# A minibinder for the CPEB2 RRM domain

The binder covers an exposed β-strand edge, the adjoining sheet face, part of a helix and the C-terminal tail of its target, the RRM domain of cytoplasmic polyadenylation element-binding protein 2 from Caenorhabditis briggsae.

Target sequence: MVAFIGGVPRPLKAVELAHFFEQTYGNVVCVGIDIDNKFKYPRGSGRVAFSNYHAYVQAITDRYIVLDHEDIHKRVEIKPYFF

Starting binder, 68 residues: FSRKTVDEFFQEALEVVEEFPKEEAVRIIEKRAKEVFGDGAKFEEEGGVLAVPIPGVIAIFIRLRERQ

A model of the two together, with the target as the first chain:
Amino acid sequence: MVAFIGGVPRPLKAVELAHFFEQTYGNVVCVGIDIDNKFKYPRGSGRVAFSNYHAYVQAITDRYIVLDHEDIHKRVEIKPYFF
Amino acid sequence: FSRKTVDEFFQEALEVVEEFPKEEAVRIIEKRAKEVFGDGAKFEEEGGVLAVPIPGVIAIFIRLRERQ
């Protein structure tokens, strides 16, 4: 149950993304934040794996949510992650 | 590294964490990350969490299980 997250703010770390989604929807098992291969900084996309199907469904149904962390207040997009 | 390679590693890590307890899961994931991504993969384990920053590829956070 993996969701794609678009618009991930560049200062945000993987652990912070995990905590936000976990507090908002439900238990998170794994998170990945994509890194640009050439310049080695975050690309602005990532993935969140939930252990709870209801949390996953709620997240993708919302489609957009404002991510709040410290001084970061950015809208992110939530879509199903297709492997 | 291709998206397919990263996706397969991510999915494998999820399966390992579900199947194995913390100590075993860490060993398996670390071994696999080095096989797939080489010695550039880093591993930071603390308090039931494994962080795997892979430079130029992905920064991964994994919640480990204490038992089962």

All structures and binding outcomes here are computational estimates, and none has been measured. Each round makes replacements in the parent, the best binder so far. Residues belong to the binder unless marked as the target's.

## Round 1: F10->H, V57->L, R63->E

F10 rests on target V2, C30, V31, R47 and A49, V57 pairs backbones with target I35, and R63 forms a salt bridge with target E22. Does the F10->H, V57->L, R63->E variant hold on more tightly?

Prediction: Seemingly not; its grip loosens greatly, and no reliable complex emerges. A polar ring on a greasy patch and an acid facing target E22 could both contribute.

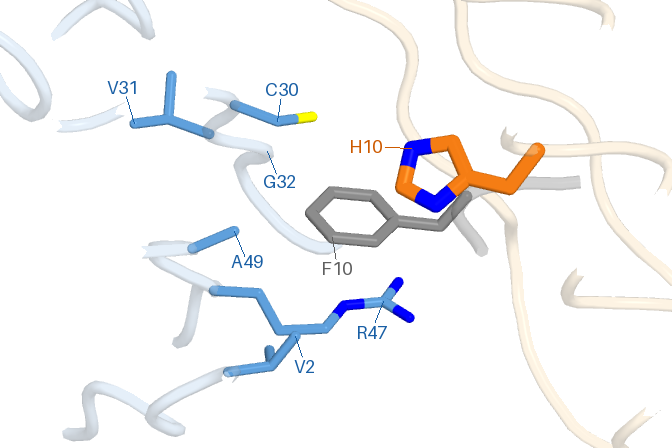
F10->H, with the old side chain gray, the new one orange, and target V2, C30, V31, G32, R47 and A49 blue. These views use one predicted model apiece and draw its polar contacts as dashes; the text follows the consensus of the predictions, so the two can differ.

## Round 2: R3->A, I60->E, F61->V

R3 hydrogen-bonds to target Y81 and F82, I60 grazes the target's edge strand, and F61 lies against target A14, V15, A18 and V31. What happens to affinity with R3->A, I60->E and F61->V?

Prediction: Affinity falls sharply. The binder's placement becomes uncertain, and no single replacement can be blamed.

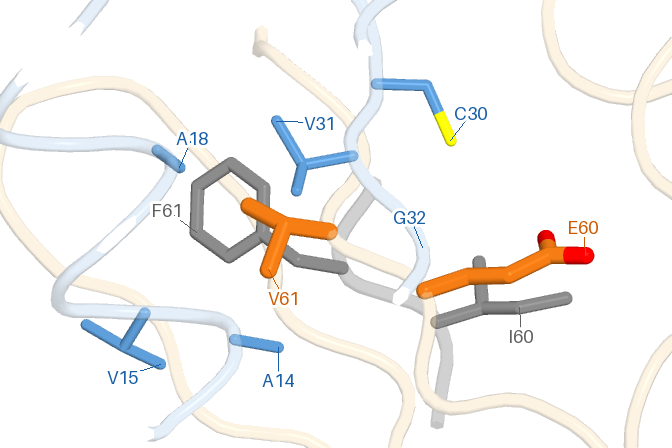
F61->V and I60->E with target A14, V15, A18 and C30 to G32.

## Round 3: Q68->N

Q68, at the binder's C-terminus, makes no lasting target contact. Should the Q68->N variant bind worse than the parent?

Prediction: No, about the same, so the parent stays. N68 is also free of the target, and R3 loses its packing against target Y81 at no evident cost.

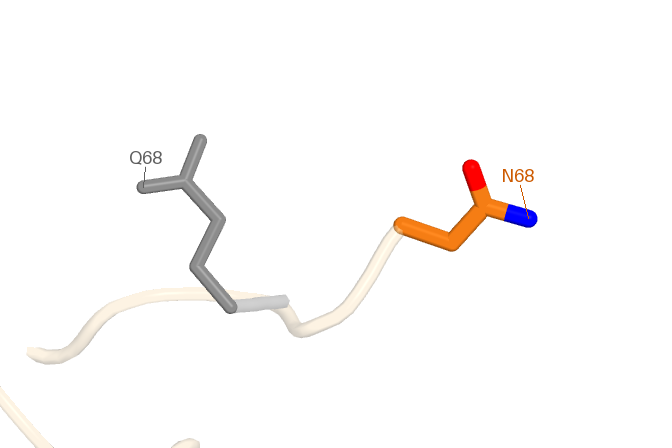
Q68->N, with the old binder overlaid on the new pose and no target residue nearby.

## Round 4: G56->N

G56 sits in a loop, brushing target I35, D36, N37 and K40. What's the verdict on G56->N?

Prediction: Unfavourable, with weaker binding. N56 gains a hydrogen bond to target N37, but the loop may need glycine's flexibility more.

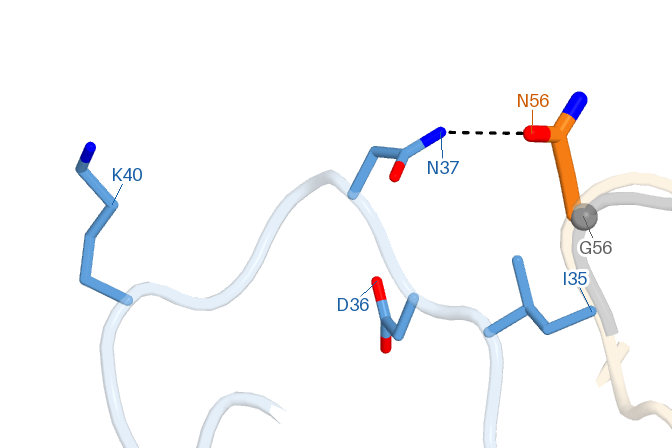
G56->N with target I35, D36, N37 and K40.

## Round 5: F20->H

F20 is a loop residue outside the interface. Is F20->H worth making?

Prediction: Probably not; binding is expected to fall. H20 also stays off the target, so the contacts offer no explanation.

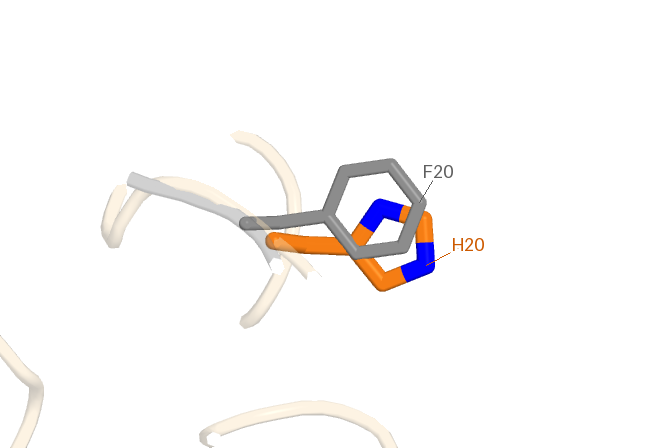
F20->H, with no target residue close enough to draw.

## Round 6: V6->I, Q11->E, I60->L

V6 lightly touches target R47, Q11 target F83, and I60 the target's edge strand. Any binding benefit from V6->I, Q11->E and I60->L?

Prediction: None; the set is a liability. E11 settles against target F83, while R3 leaves target Y81 and F82 for a salt bridge with target D34, near the like-charged target R47. That shift may account for the loss.

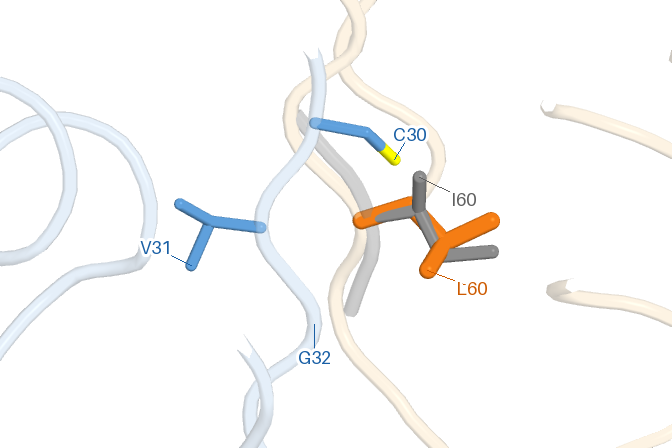
I60->L with target C30, V31 and G32.

## Round 7: F61->I

F61, on the binder's third strand, covers target A14, V15, A18 and V31. Does the F61->I variant grip more tightly?

Prediction: Seemingly not; its hold is far looser, with no dependable bound arrangement. Isoleucine is hydrophobic too, but its shorter, β-branched shape may fit the target helix poorly.

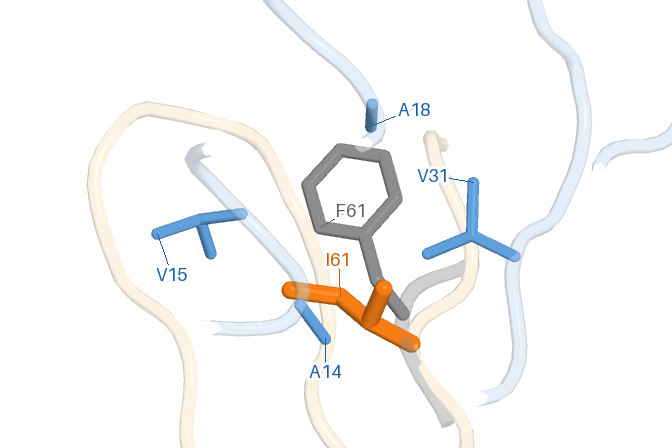
F61->I with target A14, V15, A18 and V31.

## Round 8: I58->Q

I58 lies over target G32. What happens to affinity when I58->Q is introduced?

Prediction: Affinity falls. Q58 hydrogen-bonds to target D34, and R3 loses its hold on target Y81 and F82. The flat surface at the glycine probably prefers a nonpolar cover.

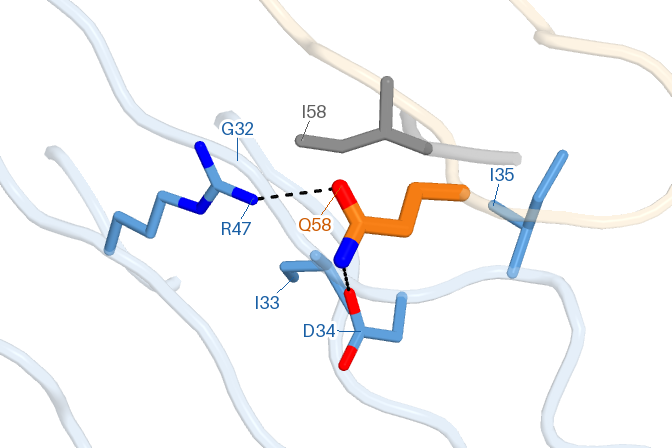
I58->Q with target G32 to I35 and R47.

## Round 9: E18->A

E18, in the binder's first helix, has no stable contact with the target. Should the E18->A variant bind worse than the parent?

Prediction: No, it should bind better, and it becomes the parent. The alanine makes no contact to explain this, though it may steady the helix or remove an unhelpful charge.

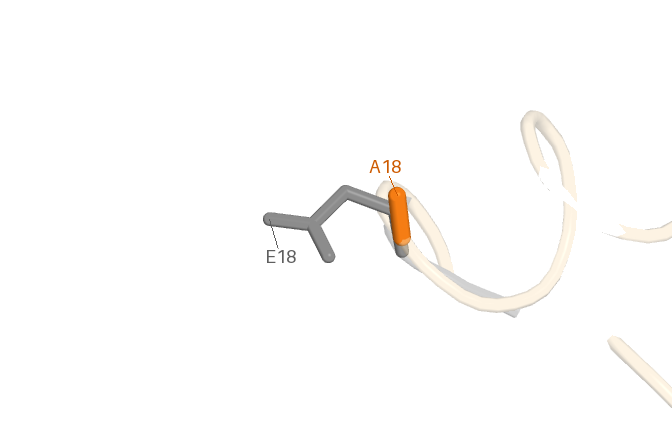
E18->A, with no target residue in range.

## Round 10: I60->P

I60, in the third strand, skims target C30, V31 and G32. What's the verdict on I60->P?

Prediction: Very unfavourable, with much weaker binding and no trustworthy pose. Proline lacks an amide hydrogen and restricts the backbone, so it probably distorts the strand that pairs with the target.

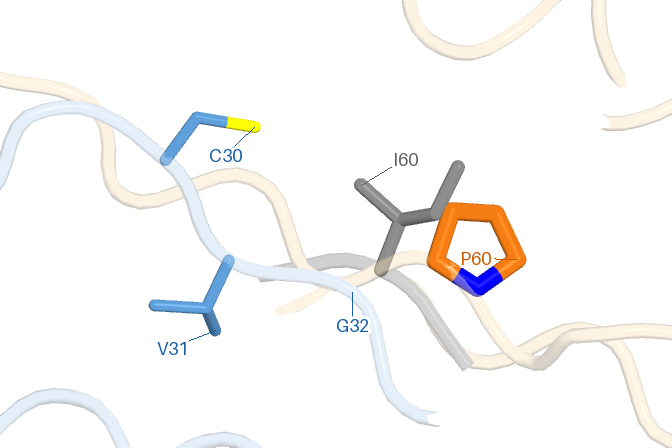
I60->P with target C30, V31 and G32.

## Round 11: A51->L

A51 sits on the binder's second strand, off the interface. Is A51->L worth it?

Prediction: Probably, yes; a gain in binding is expected, and the replacement is kept. L51 stays clear of the target, but I62 now meets target C30 while Q11 leaves target F83. Leucine may help by adjusting the binder's internal packing.

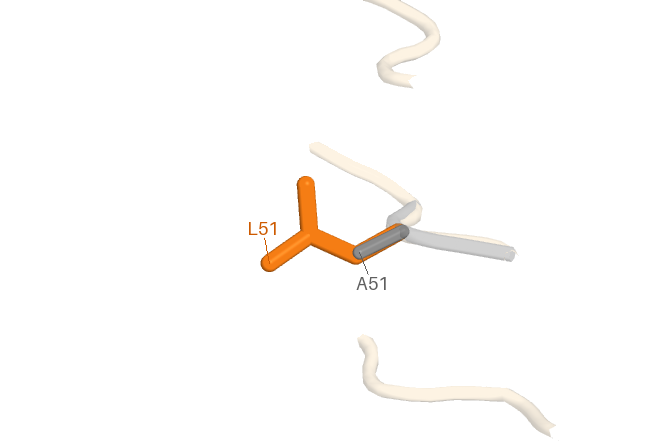
A51->L, with no target residue nearby.

## Round 12: V6->K, F61->L, I62->W

V6 grazes target R47, F61 covers the target helix and V31, and I62 rests on target C30. Any benefit from V6->K, F61->L and I62->W?

Prediction: None; together they are a severe liability. No reliable complex forms in the model. Charge repulsion from lysine, a poor leucine fit and crowding by tryptophan are all possible causes.

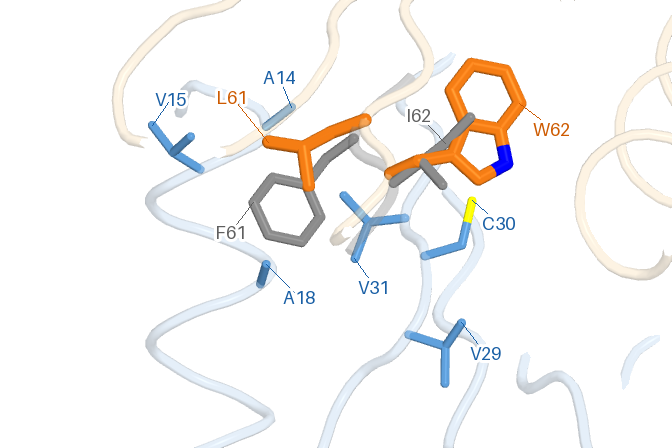
F61->L and I62->W with target A14, V15, A18 and V29 to V31.

## Round 13: F61->M

F61 contacts target A14, V15, A18 and V31, also pairing backbones with that V31. Does the F61->M variant hold on more tightly?

Prediction: Seemingly not; its grip stays similar, and the parent keeps F61. M61 retains the helix contacts and backbone bond, suggesting that a long, flexible, nonpolar chain can stand in for the ring.

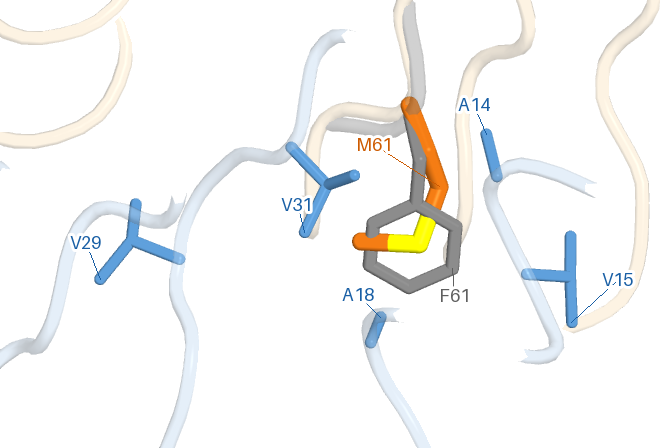
F61->M with target A14, V15, A18, V29 and V31.

## Round 14: F61->R

The F61 ring faces the target's nonpolar A14, V15, A18 and V31. What happens to affinity with F61->R?

Prediction: Affinity falls steeply. R61 keeps the backbone bond but packs only against target A14 and V15. Placing a charge on this patch probably costs more than is gained as Q11 reaches target F83 and R63 bonds to target N27.

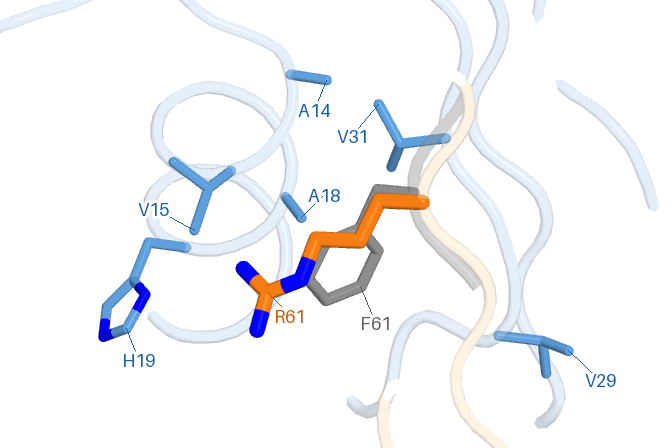
F61->R with target A14, V15, A18, H19, V29 and V31.

## Round 15: F10->V

F10 reaches from the first helix onto target V2, C30, V31, R47 and A49. Should the F10->V variant bind worse than the parent?

Prediction: Yes, far worse. V10 reaches only target R47, while L14 loses target V29 and I62 loses target C30. Valine seems too small to cover the sheet face.

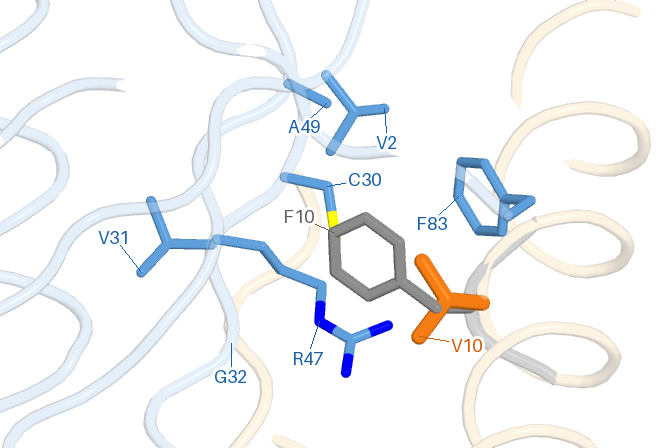
F10->V with target V2, C30 to G32, R47, A49 and F83.

## Round 16: R3->K, P53->L, I60->L

R3 hydrogen-bonds to target Y81, P53 on the second strand has no lasting contact, and I60 brushes target V31 and G32. What's the verdict on R3->K, P53->L and I60->L?

Prediction: Favourable; binding improves, and all three carry forward. K3 bonds to the backbone of target F82, L53 grazes target I35, and L60 remains peripheral. F10 and Q11 gain packing against target F83, which may help. No replacement can take sole credit, and I60->L also belongs to the weaker variant of round 6.

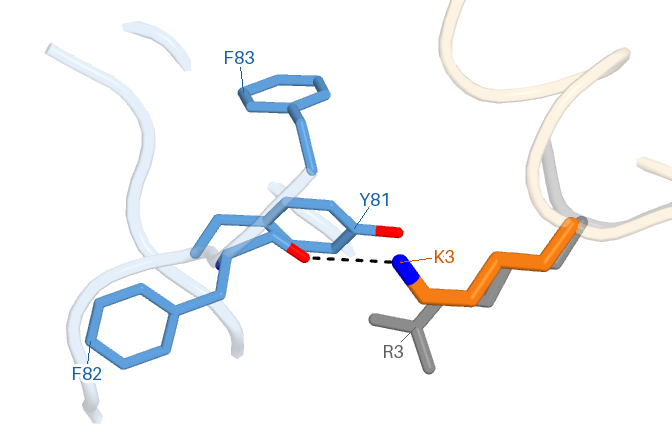
R3->K with target Y81, F82 and F83.

## Round 17: D7->E

D7 forms a salt bridge with target R47, hydrogen-bonds to target Y81, and nestles against target Y81 and F83. Is D7->E worth making?

Prediction: Probably not; binding is expected to drop. E7 keeps those contacts but approaches the negative target D34, while K3 loses target F82 and F10 loses target A49 and F83. The longer acid apparently overreaches.

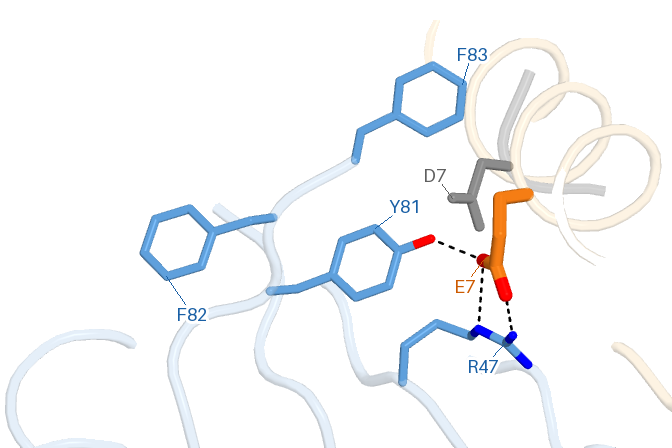
D7->E with target R47, Y81, F82 and F83.

## Round 18: R63->Y

R63 pairs its charge with target E22, bonds to the backbones of target V28 and V29, and leans on the latter. Any binding benefit from R63->Y?

Prediction: None; it is a liability. Y63 spreads over the target helix and bonds to target H19, while R65 takes over the links to target E22 and V28. However, F10 loses target V31 and F83, and L14 loses target C30, suggesting that the binder's helix sits less well.

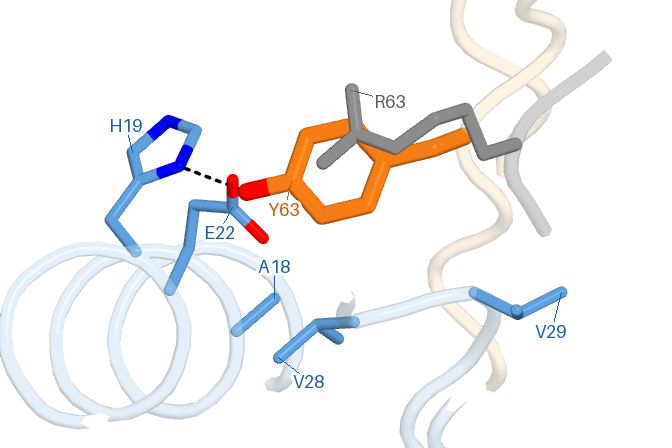
R63->Y with target A18, H19, E22, V28 and V29.

## Round 19: F61->I

In the current parent, F61 lies against target A14, V15 and A18 and pairs backbones with target V31. Does F61->I tighten the hold in this setting?

Prediction: Seemingly not; the grip loosens. I61 keeps those contacts, but F10 loses target V31 and L14 loses target C30. As in round 7, shape seems to matter beyond hydrophobicity.

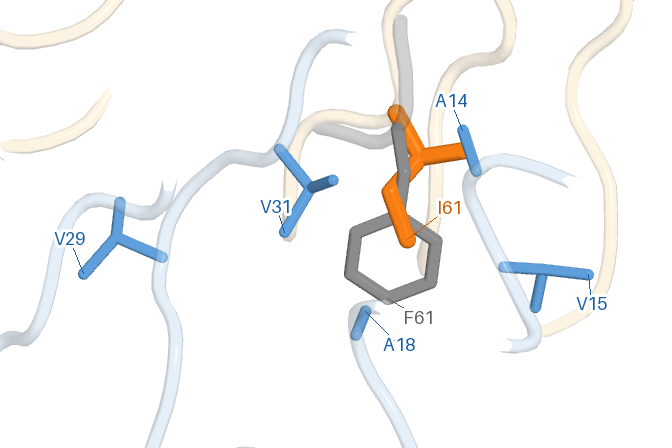
F61->I with target A14, V15, A18, V29 and V31.

## What this target wants from a binder

The best design comes from round 16 and carries R3->K, E18->A, A51->L, P53->L and I60->L. It is predicted to bind far better than the start, with a confidently modelled interface.

Final sequence: FSKKTVDEFFQEALEVVAEFPKEEAVRIIEKRAKEVFGDGAKFEEEGGVLLVLIPGVIALFIRLRERQ

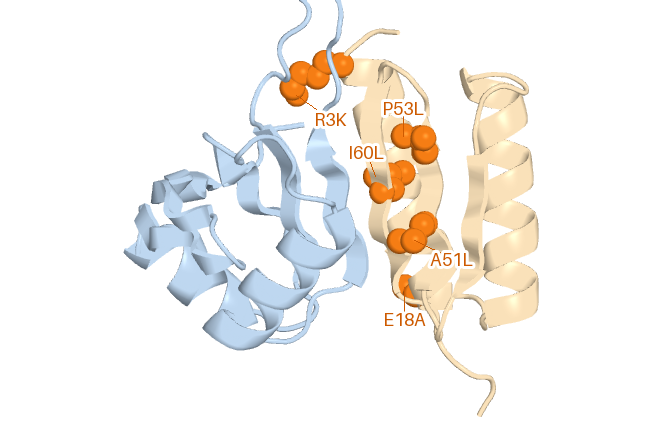
The final complex, with the target pale blue, the binder pale orange and side chains that differ from the start as orange spheres.

The predictions favor a binder strand that extends the target's sheet, with V57, A59, F61 and R63 pairing backbones with target I35, I33, V31 and V29. Along it, they prefer glycine at 56, a nonpolar side chain at 58, phenylalanine or methionine at 61 against the target helix, and arginine at 63 facing target E22.

On the binder's helix, they favor a large hydrophobic ring at 10, beside L14 on the sheet face, and a short acid at 7 for target R47 and Y81. K3 and Q11 engage the target's tail.

The modelled gains come from replacements at or beyond the rim that leave this core intact. The predictions argue against proline in the pairing strand, a small residue at 10, and charge or β-branching at 61. A new hydrogen bond is no guarantee either, since those at 56, 58 and 63 all accompany weaker predicted binding.